Mutating an antibody Fv against ribosomal protein eS24

The target is small ribosomal subunit protein eS24 from Thermoprotei.

Target sequence: MSVRSNEEERGKRFVIGENVEGYVVRERYNKLVGRRELEVVIDHMFKGTPKRSEMREALAKLYGVSTDLVIVKRILSEYGWGKSRARVHIYDNIERLKAFEPKHILRRHGLEGG

Starting Fv, with heavy (H:) and light (L:) chains each numbered sequentially: VH: DVQLQESGPSLVKPSQTLSLTCSVTGDIISIAAFSWIRKFPGNRLEYMGYVYDERNKIYNPSLKSRISITRDTSKNQYYLDLNSVTTEDTATYYCANGYLDYWGQGTLVTVSA VL: DIVLTQSPATLSVTPGNSVSLSCRASQSIYSSVHWYQQKSHESPRLLIKYALKLESGIPSRFRGRGRGTRFRLSINSVETEDFGMYFCQQNYNLHRTFGGGTKLEIK

Backbone model:
Amino acid sequence: MSVRSNEEERGKRFVIGENVEGYVVRERYNKLVGRRELEVVIDHMFKGTPKRSEMREALAKLYGVSTDLVIVKRILSEYGWGKSRARVHIYDNIERLKAFEPKHILRRHGLEGG
Amino acid sequence: DVQLQESGPSLVKPSQTLSLTCSVTGDIISIAAFSWIRKFPGNRLEYMGYVYDERNKIYNPSLKSRISITRDTSKNQYYLDLNSVTTEDTATYYCANGYLDYWGQGTLVTVSA
Amino acid sequence: DIVLTQSPATLSVTPGNSVSLSCRASQSIYSSVHWYQQKSHESPRLLIKYALKLESGIPSRFRGRGRGTRFRLSINSVETEDFGMYFCQQNYNLHRTFGGGTKLEIK
């Protein structure tokens, strides 16, 4: 059974947490940096904005990468309707991630220090 | 839930190409990348590579000259081709999603003359 | 390649006792380690994500620890269904590698 036809029309669909739907509506690979840059729309009708950690795990599962490589830059709730928009970076490796992400992002994702 | 099933020959002769198919069924909404892994006699696991799309493939460097991983999304099938096999390629071959939390049952492939 | 070294290669234990398995990485990989169990005639099963996080459905007697280069998997009060192979696997970069495994067997 295939449920993939809607992905081709609206962007790649995925599930965040238990019942929140997300869509990768824009995706670019930045070869100079070594990262994938995403715009994600999140439909969380009657639920709160998903946690950054839930977003990271869902996208890590979608792309088959370590969650440590997934950086959620920001999540902006859209006016009044259970929808949010997020910018996300997925790096080829931790060294590239640490080279291009500012320290406050690294701290927010538990990546500074180690 | 997601189910993955490997299929293909159980016996391949040296110098030939080993070709396996992974068929994927179930709730695959949140899965876009698939991997191949093999387990040698003696219980050593080796990550062979993965495919996300035609431009996003990662191969184990030790296999890079011999391996091809491809997909047919209309059939929900993923393929492994390993060229120029030797007896050292005898192993149980697994397909898995790219995150490695869903694995097939594995298929034993023996390479012998 | 990031090399993961598991020790011991074999660990014999009487059910009811507790054990700890070691995985050492050739470089810092932060928390980017997963632990898998593989019983005879079964596929690998994910136990622990990101060094510490127990996968859904896995008994709480399993516990992961570590960060950097040293990681451990503990099993408190081993049960008979726990015997089999245990592998660590790094997710630090896209080219994943596995440790050589630890065989947990009945003493």

Every structure and outcome here is a prediction, and none rests on a binding measurement.

Trial 1 changes L:Tyr30 to Lys in CDR-L1, and the variant is expected to be a weaker binder than the starting design, the first incumbent. The tyrosine lies against the target's Ile94, Lys98 and Gly114 and hydrogen bonds to Lys98. The variant cannot be placed reliably, but a positive charge beside Lys98 is a plausible liability.

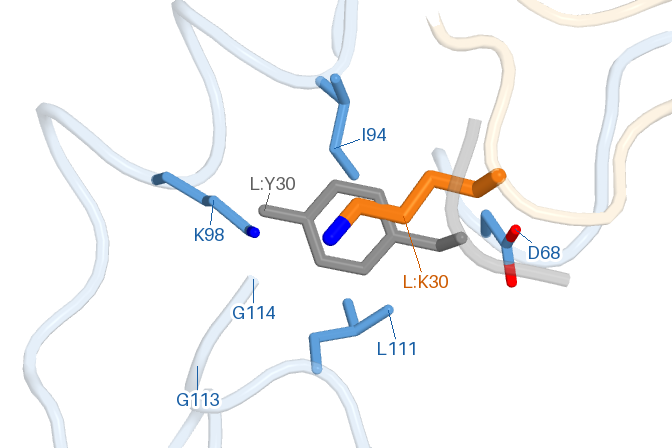
L:Tyr30 to Lys near the target's Ile94, Lys98 and Gly114, with the old side chain gray, the new one orange and target residues blue. Throughout, dashed lines are the polar contacts of just the one model drawn; the discussion ignores those that don't recur across predictions.

In trial 2, L:Tyr92 to Phe in CDR-L3 leaves predicted binding about unchanged, so the incumbent stays. The ring still rests on the target's Ile94 but loses its contact and hydrogen bond with Glu95. The hydroxyl appears to add little.

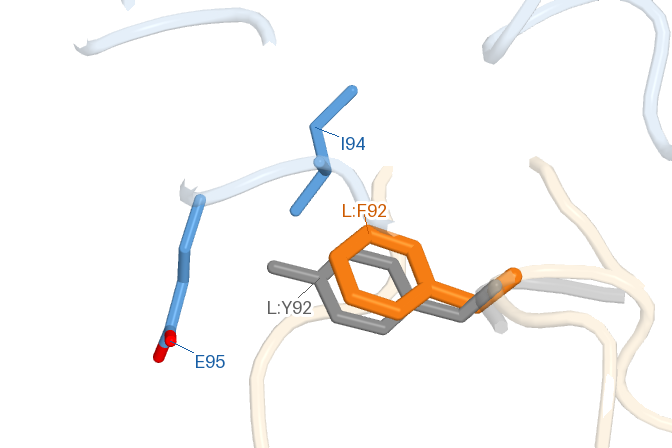
L:Tyr92 to Phe beside the target's Ile94 and Glu95.

Trial 3 takes H:Tyr50 to Pro in CDR-H2, and a far weaker binder is expected. The tyrosine only grazes the target's Tyr63, Gly64 and Val65, which hardly explains so large a loss, and the variant has no dependable pose. Proline restricts the backbone and lacks an amide hydrogen, so it may distort the base of the loop.

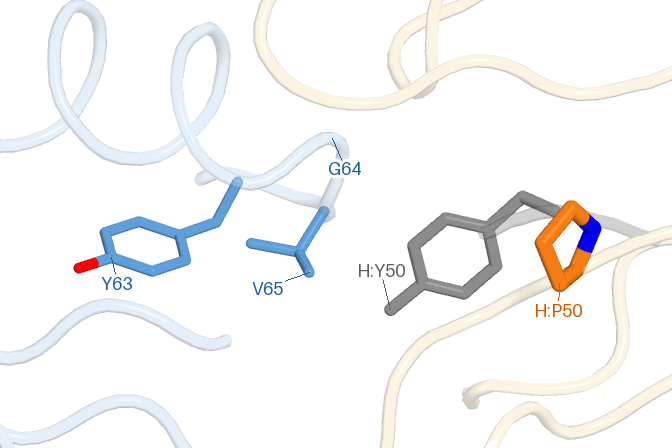
H:Tyr50 to Pro, laid onto the incumbent's pose near the target's Tyr63, Gly64 and Val65.

Trial 4 combines H:Ile31 to Phe in CDR-H1 with H:Tyr52 to Ser in CDR-H2, giving what is expected to be a weaker binder. H:Ile31 just brushes the target's Leu62, whereas H:Tyr52 sits against Lys12 and Tyr63 and hydrogen bonds to Glu27. Serine is probably too short to replace those contacts, but the new pose is uncertain and either mutation could be responsible.

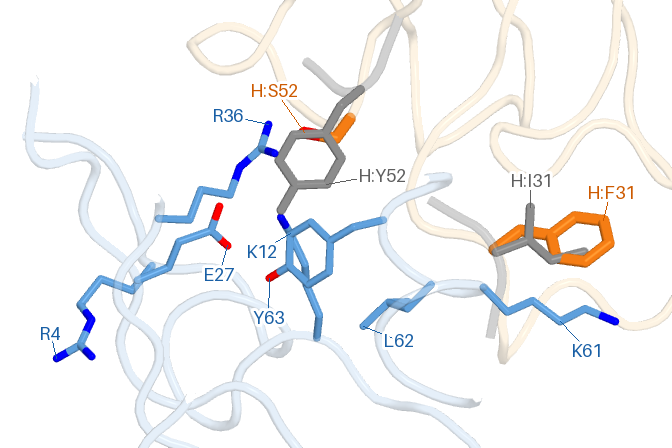
H:Ile31 to Phe and H:Tyr52 to Ser near the target's Lys12, Glu27, Leu62 and Tyr63.

With L:Leu94 to Tyr in CDR-L3, trial 5 is expected to yield a much weaker binder. The leucine leans on the target's Val65, and no trustworthy placement emerges for the variant. A broad, rigid ring may not fit beside this target loop.

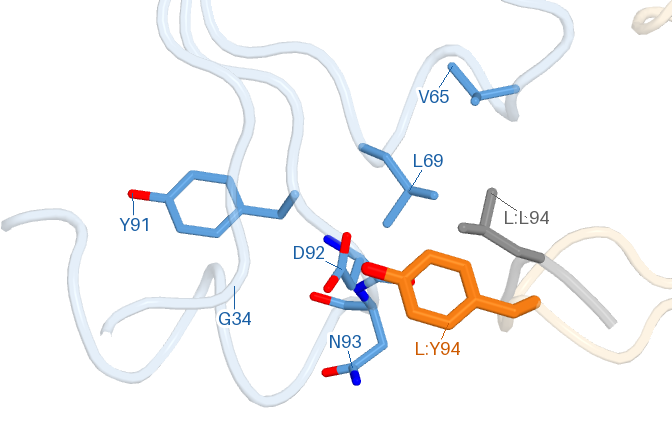
L:Leu94 to Tyr, laid onto the incumbent's pose near the target's Val65, Asp92 and Asn93.

Trial 6 pairs H:Arg55 to Ile in CDR-H2 with L:Tyr50 to Ser in CDR-L2. The result is expected to be a stronger binder and becomes the incumbent. Neither residue at H:55 makes a lasting target contact. L:Tyr50 presses on the target's Thr67 and hydrogen bonds to its side chain and backbone, while serine hardly reaches it.

Elsewhere, L:Glu55 gains a salt bridge to the target's Lys61, L:Ser32 a hydrogen bond to Ser66, and H:Tyr99 a contact with Gly64. H:Ser30 loses its hydrogen bond to the Val15 backbone, and L:Tyr92 and L:Leu94 ease away from Glu95 and Val65. The smaller side chain may let the Fv settle differently, though neither mutation can be credited alone.

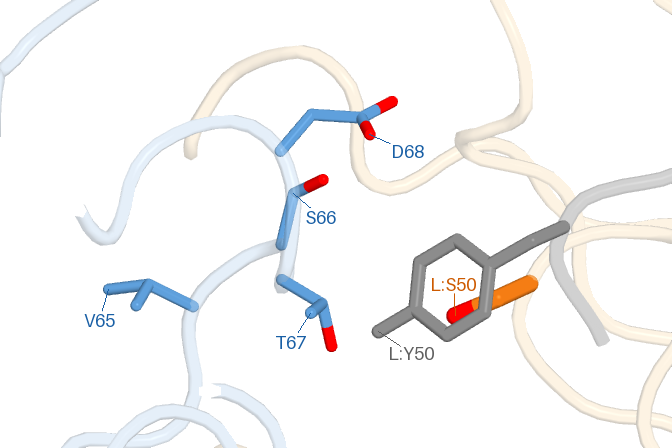
L:Tyr50 to Ser beside the target's Ser66, Thr67 and Asp68.

Trial 7 makes H:Tyr52 to Ser together with L:Glu55 to Tyr in CDR-L2, and the expectation is a weaker binder. In the incumbent, H:Tyr52 hydrogen bonds to the target's Lys12 and Glu27 and also lies against Arg36 and Tyr63. Serine keeps only a faint touch on Arg36. L:Tyr55, being neutral, cannot maintain the salt bridge to Lys61, and framework residue L:Arg67 loses a hydrogen bond to the Gly110 backbone. Both mutations remove plausible sources of binding, so the blame cannot be divided.

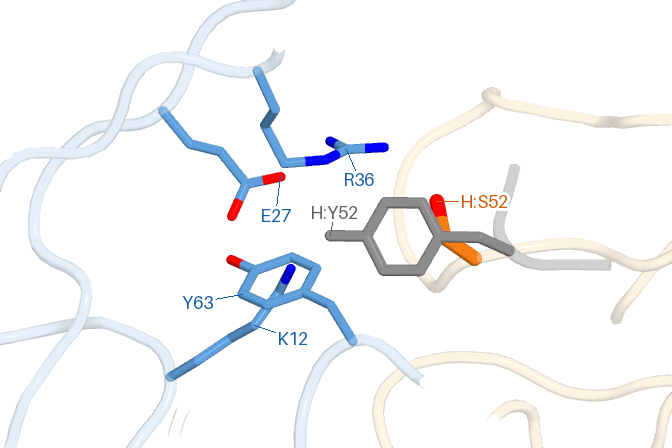
H:Tyr52 to Ser among the target's Lys12, Glu27, Arg36 and Tyr63.

Trial 8, L:Tyr30 to Trp, is also expected to produce a weaker binder. Tryptophan spreads over the target's Asp68, Ile94, Lys98 and Leu111 but gives up the hydrogen bond to Lys98. Wider contact need not help: the larger ring may crowd the site or shield charged groups from water without pairing them.

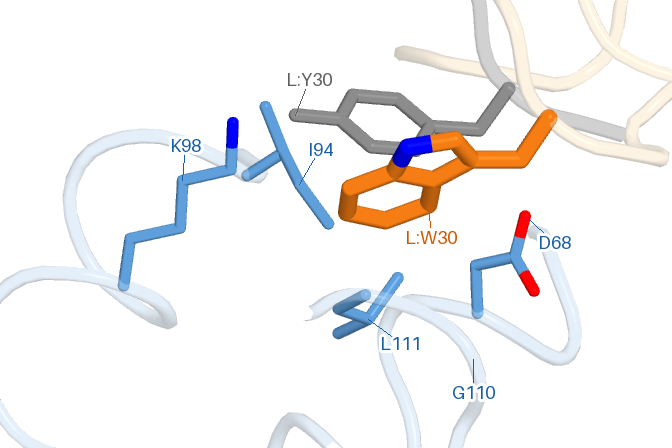
L:Tyr30 to Trp among the target's Asp68, Ile94, Lys98 and Leu111.

In trial 9, H:Gly98 to Ser in CDR-H3 is expected to make a far weaker binder. The glycine lightly touches the target's Gly64, and the variant's position is unresolved. There may be no room for a side chain, or the loop may need a backbone shape that glycine alone adopts easily.

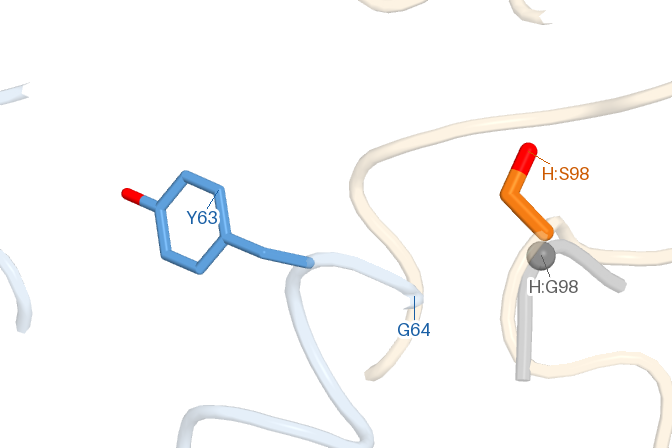
H:Gly98 to Ser near the target's Tyr63 and Gly64.

Trial 10 joins H:Ala33 to Asp in CDR-H1 with L:Arg96 to Trp in CDR-L3, and a much weaker binder is again expected. The alanine skims the target's Leu62 and Tyr63, and the arginine hydrogen bonds to the Gly64 backbone. No reliable complex is predicted. Burying a charge near nonpolar side chains could be costly, as could swapping a flexible hydrogen bond donor for a bulky ring.

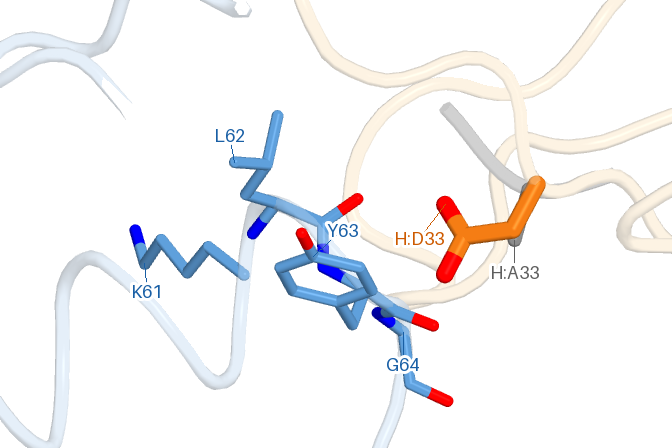
H:Ala33 to Asp, laid onto the incumbent's pose near the target's Leu62, Tyr63 and Gly64.

Trial 11 introduces H:Ala32 to Ile in CDR-H1 and L:Leu94 to Arg. This variant is expected to be a stronger binder and takes over as incumbent. Isoleucine keeps the alanine's contacts with the target's Lys12 and Leu62 and adds Tyr63, although a backbone hydrogen bond to Leu62 disappears. L:94 trades slight contact with Gly64 and Val65 for slight contact with Asp92, and L:Tyr92 loses its hydrogen bond to Glu95. Fuller nonpolar packing at H:32 is a reasonable explanation, but the arginine may contribute too.

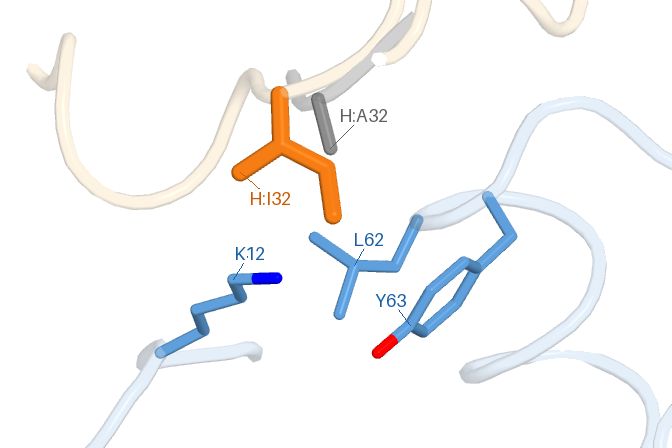
H:Ala32 to Ile against the target's Lys12, Leu62 and Tyr63.

For trial 12, H:Ile32 to Val with L:Tyr92 to Trp, the expected result is a far weaker binder. The shorter valine no longer reaches the target's Tyr63. Tryptophan keeps Ile94 and adds Asp68, while L:Tyr30 loses its hold on Ile94. A gap on the heavy side and crowding on the light side could both matter.

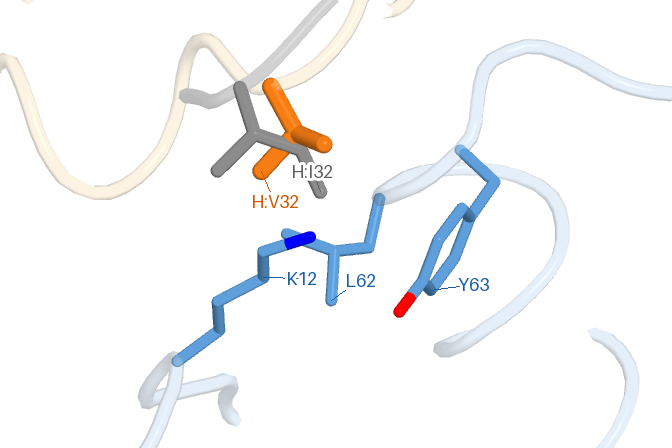
H:Ile32 to Val beside the target's Lys12, Leu62 and Tyr63.

Trial 13 changes H:Asp27 to Tyr in CDR-H1 and is expected to give a weaker binder. The aspartate forms a salt bridge with the target's Arg13, whereas tyrosine finds no stable partner. H:Ser30 gains a hydrogen bond to the Arg13 backbone, but H:Asn56 loses one to Arg36. The charge pair seems worth keeping.

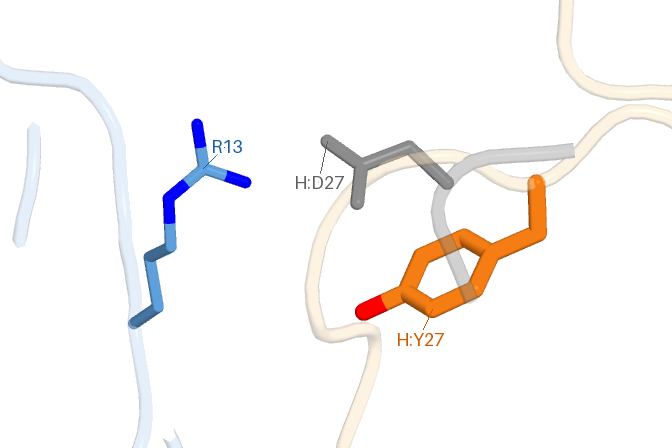
H:Asp27 to Tyr near the target's Arg13.

Trial 14 alters CDR-H3 with H:Gly98 to Ala and H:Tyr99 to Thr, and the variant is expected to be a much weaker binder. H:Tyr99 covers the target's Ala60, Lys61 and Gly64, a surface threonine is unlikely to span. The variant cannot be docked with confidence. The result fits the intolerance of a side chain at H:98 seen in trial 9, so it does not establish the tyrosine's own worth.

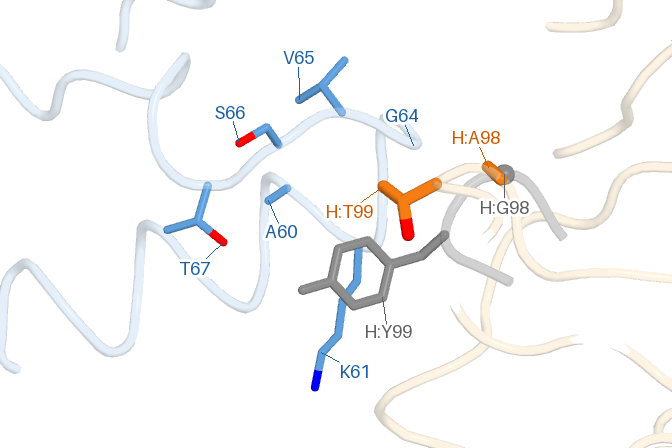
H:Gly98 to Ala and H:Tyr99 to Thr near the target's Ala60, Lys61 and Gly64.

In trial 15, H:Ser30 to Gly in CDR-H1 and L:Tyr92 to His together leave expected binding much the same, and neither is kept. Where serine only skirts the target's Arg13 and Leu62, glycine makes a backbone hydrogen bond with Arg13. H:Ile29 also gains contact with Arg13, while H:Tyr50 loses contact with Gly64. Histidine still rests on Ile94, suggesting, as phenylalanine did, that a single ring suffices at L:92.

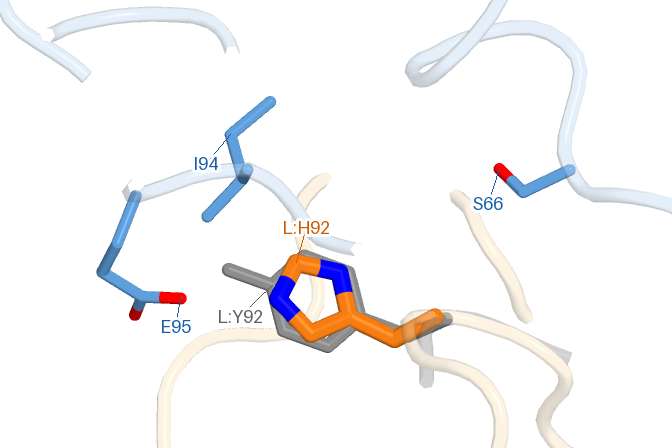
L:Tyr92 to His near the target's Ser66, Ile94 and Glu95.

Trial 16 couples H:Tyr52 to Met with L:Ile29 to Val in CDR-L1, and a comparable binder is expected, so the incumbent stands. Methionine retains contact with the target's Tyr63 but drops the hydrogen bonds to Lys12 and Glu27 and the contact with Arg36. Either residue at L:29 only brushes Asp68. Set beside the serine variants, this hints that bulk against Tyr63 matters more than the hydroxyl, though every change at H:52 comes with another mutation.

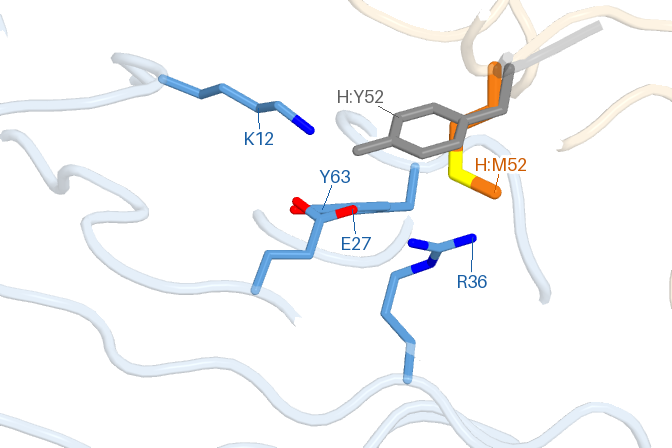
H:Tyr52 to Met among the target's Lys12, Glu27, Arg36 and Tyr63.

Trial 17 takes H:Asn56 to Met in CDR-H2, and this variant, expected to be a stronger binder, becomes the incumbent. The asparagine's hydrogen bond to the target's Arg36 gives way to a glancing contact. However, H:Asp53 now forms a salt bridge with Arg36, at the price of approaching the like-charged Glu27, and H:Ile55 meets Tyr29. The benefit appears indirect, with neighboring residues fitting the target's strands better.

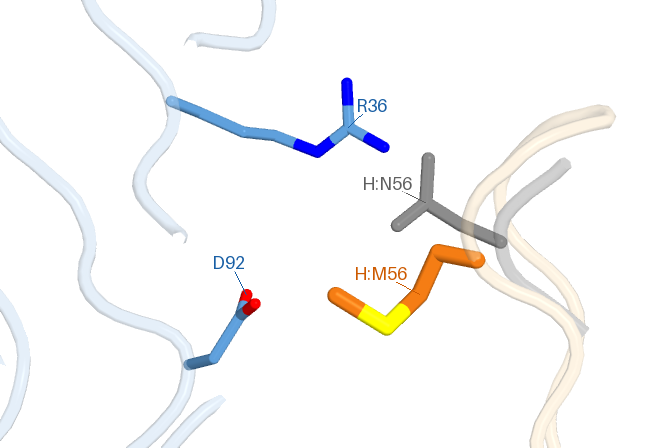
H:Asn56 to Met near the target's Arg36 and Asp92.

With L:Tyr30 to Gly in trial 18, no real change in binding is expected, and the mutation is not carried forward. Contact with the target's Ile94 and the hydrogen bond to Lys98 vanish, leaving a light touch on Asp68, and L:Arg67 loses its bond to Gly110. The contacts do not explain this tolerance. It suggests that lysine and tryptophan at L:30 introduce problems of their own, beyond removing the tyrosine.

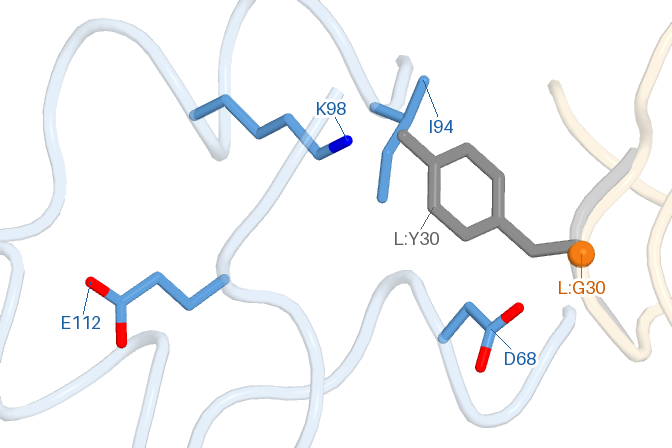
L:Tyr30 to Gly near the target's Asp68, Ile94 and Lys98.

The best design overall comes from trial 17 and carries H:Ala32 to Ile, H:Arg55 to Ile, H:Asn56 to Met, L:Tyr50 to Ser and L:Leu94 to Arg. It is expected to be a far stronger binder than the starting Fv, and its interface is predicted with confidence.

Final sequence: VH: DVQLQESGPSLVKPSQTLSLTCSVTGDIISIIAFSWIRKFPGNRLEYMGYVYDEIMKIYNPSLKSRISITRDTSKNQYYLDLNSVTTEDTATYYCANGYLDYWGQGTLVTVSA VL: DIVLTQSPATLSVTPGNSVSLSCRASQSIYSSVHWYQQKSHESPRLLIKSALKLESGIPSRFRGRGRGTRFRLSINSVETEDFGMYFCQQNYNRHRTFGGGTKLEIK

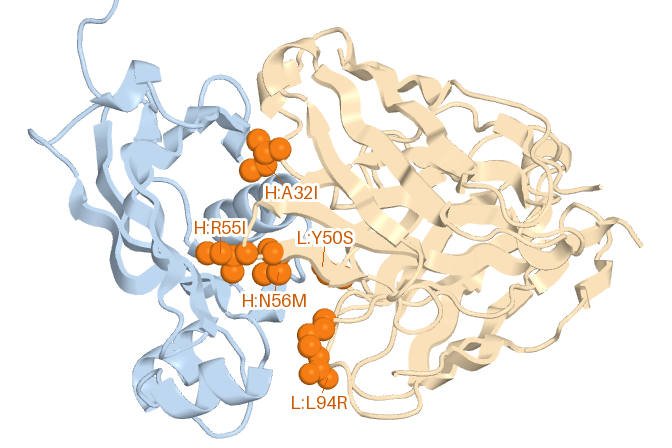
The final complex, with the target pale blue, the binder pale orange and side chains that differ from the start as orange spheres.

The predictions favor a close fit around the target's helix end and loop from Ala60 to Ser66. That means a sizable nonpolar side chain at H:32 against Leu62 and Tyr63, a large one such as tyrosine or methionine at H:52, and glycine at H:98. The best design also keeps H:Tyr99 over Ala60 and Lys61, with H:Tyr50 and L:Arg96 hydrogen bonding to the backbone of Tyr63 and Gly64.

Around this core, the models favor acidic partners for the target's basic residues: H:Asp27 for Arg13, H:Asp53 for Arg36, with methionine nearby at H:56, and L:Glu55 for Lys61. H:Asp101 also pairs with Lys61 and L:Lys53 with Glu57, although neither is tested. Small polar residues at L:31, L:32 and L:50 appear to suit the stretch from Ser66 to Asp68, and a single ring at L:92 suits Ile94.

The predictions disfavor proline at H:50, a side chain at H:98, tyrosine at L:94, and lysine or tryptophan at L:30. Serine at H:52, aspartate at H:33 and tryptophan at L:92 or L:96 are also suspect, though each appears only alongside another mutation.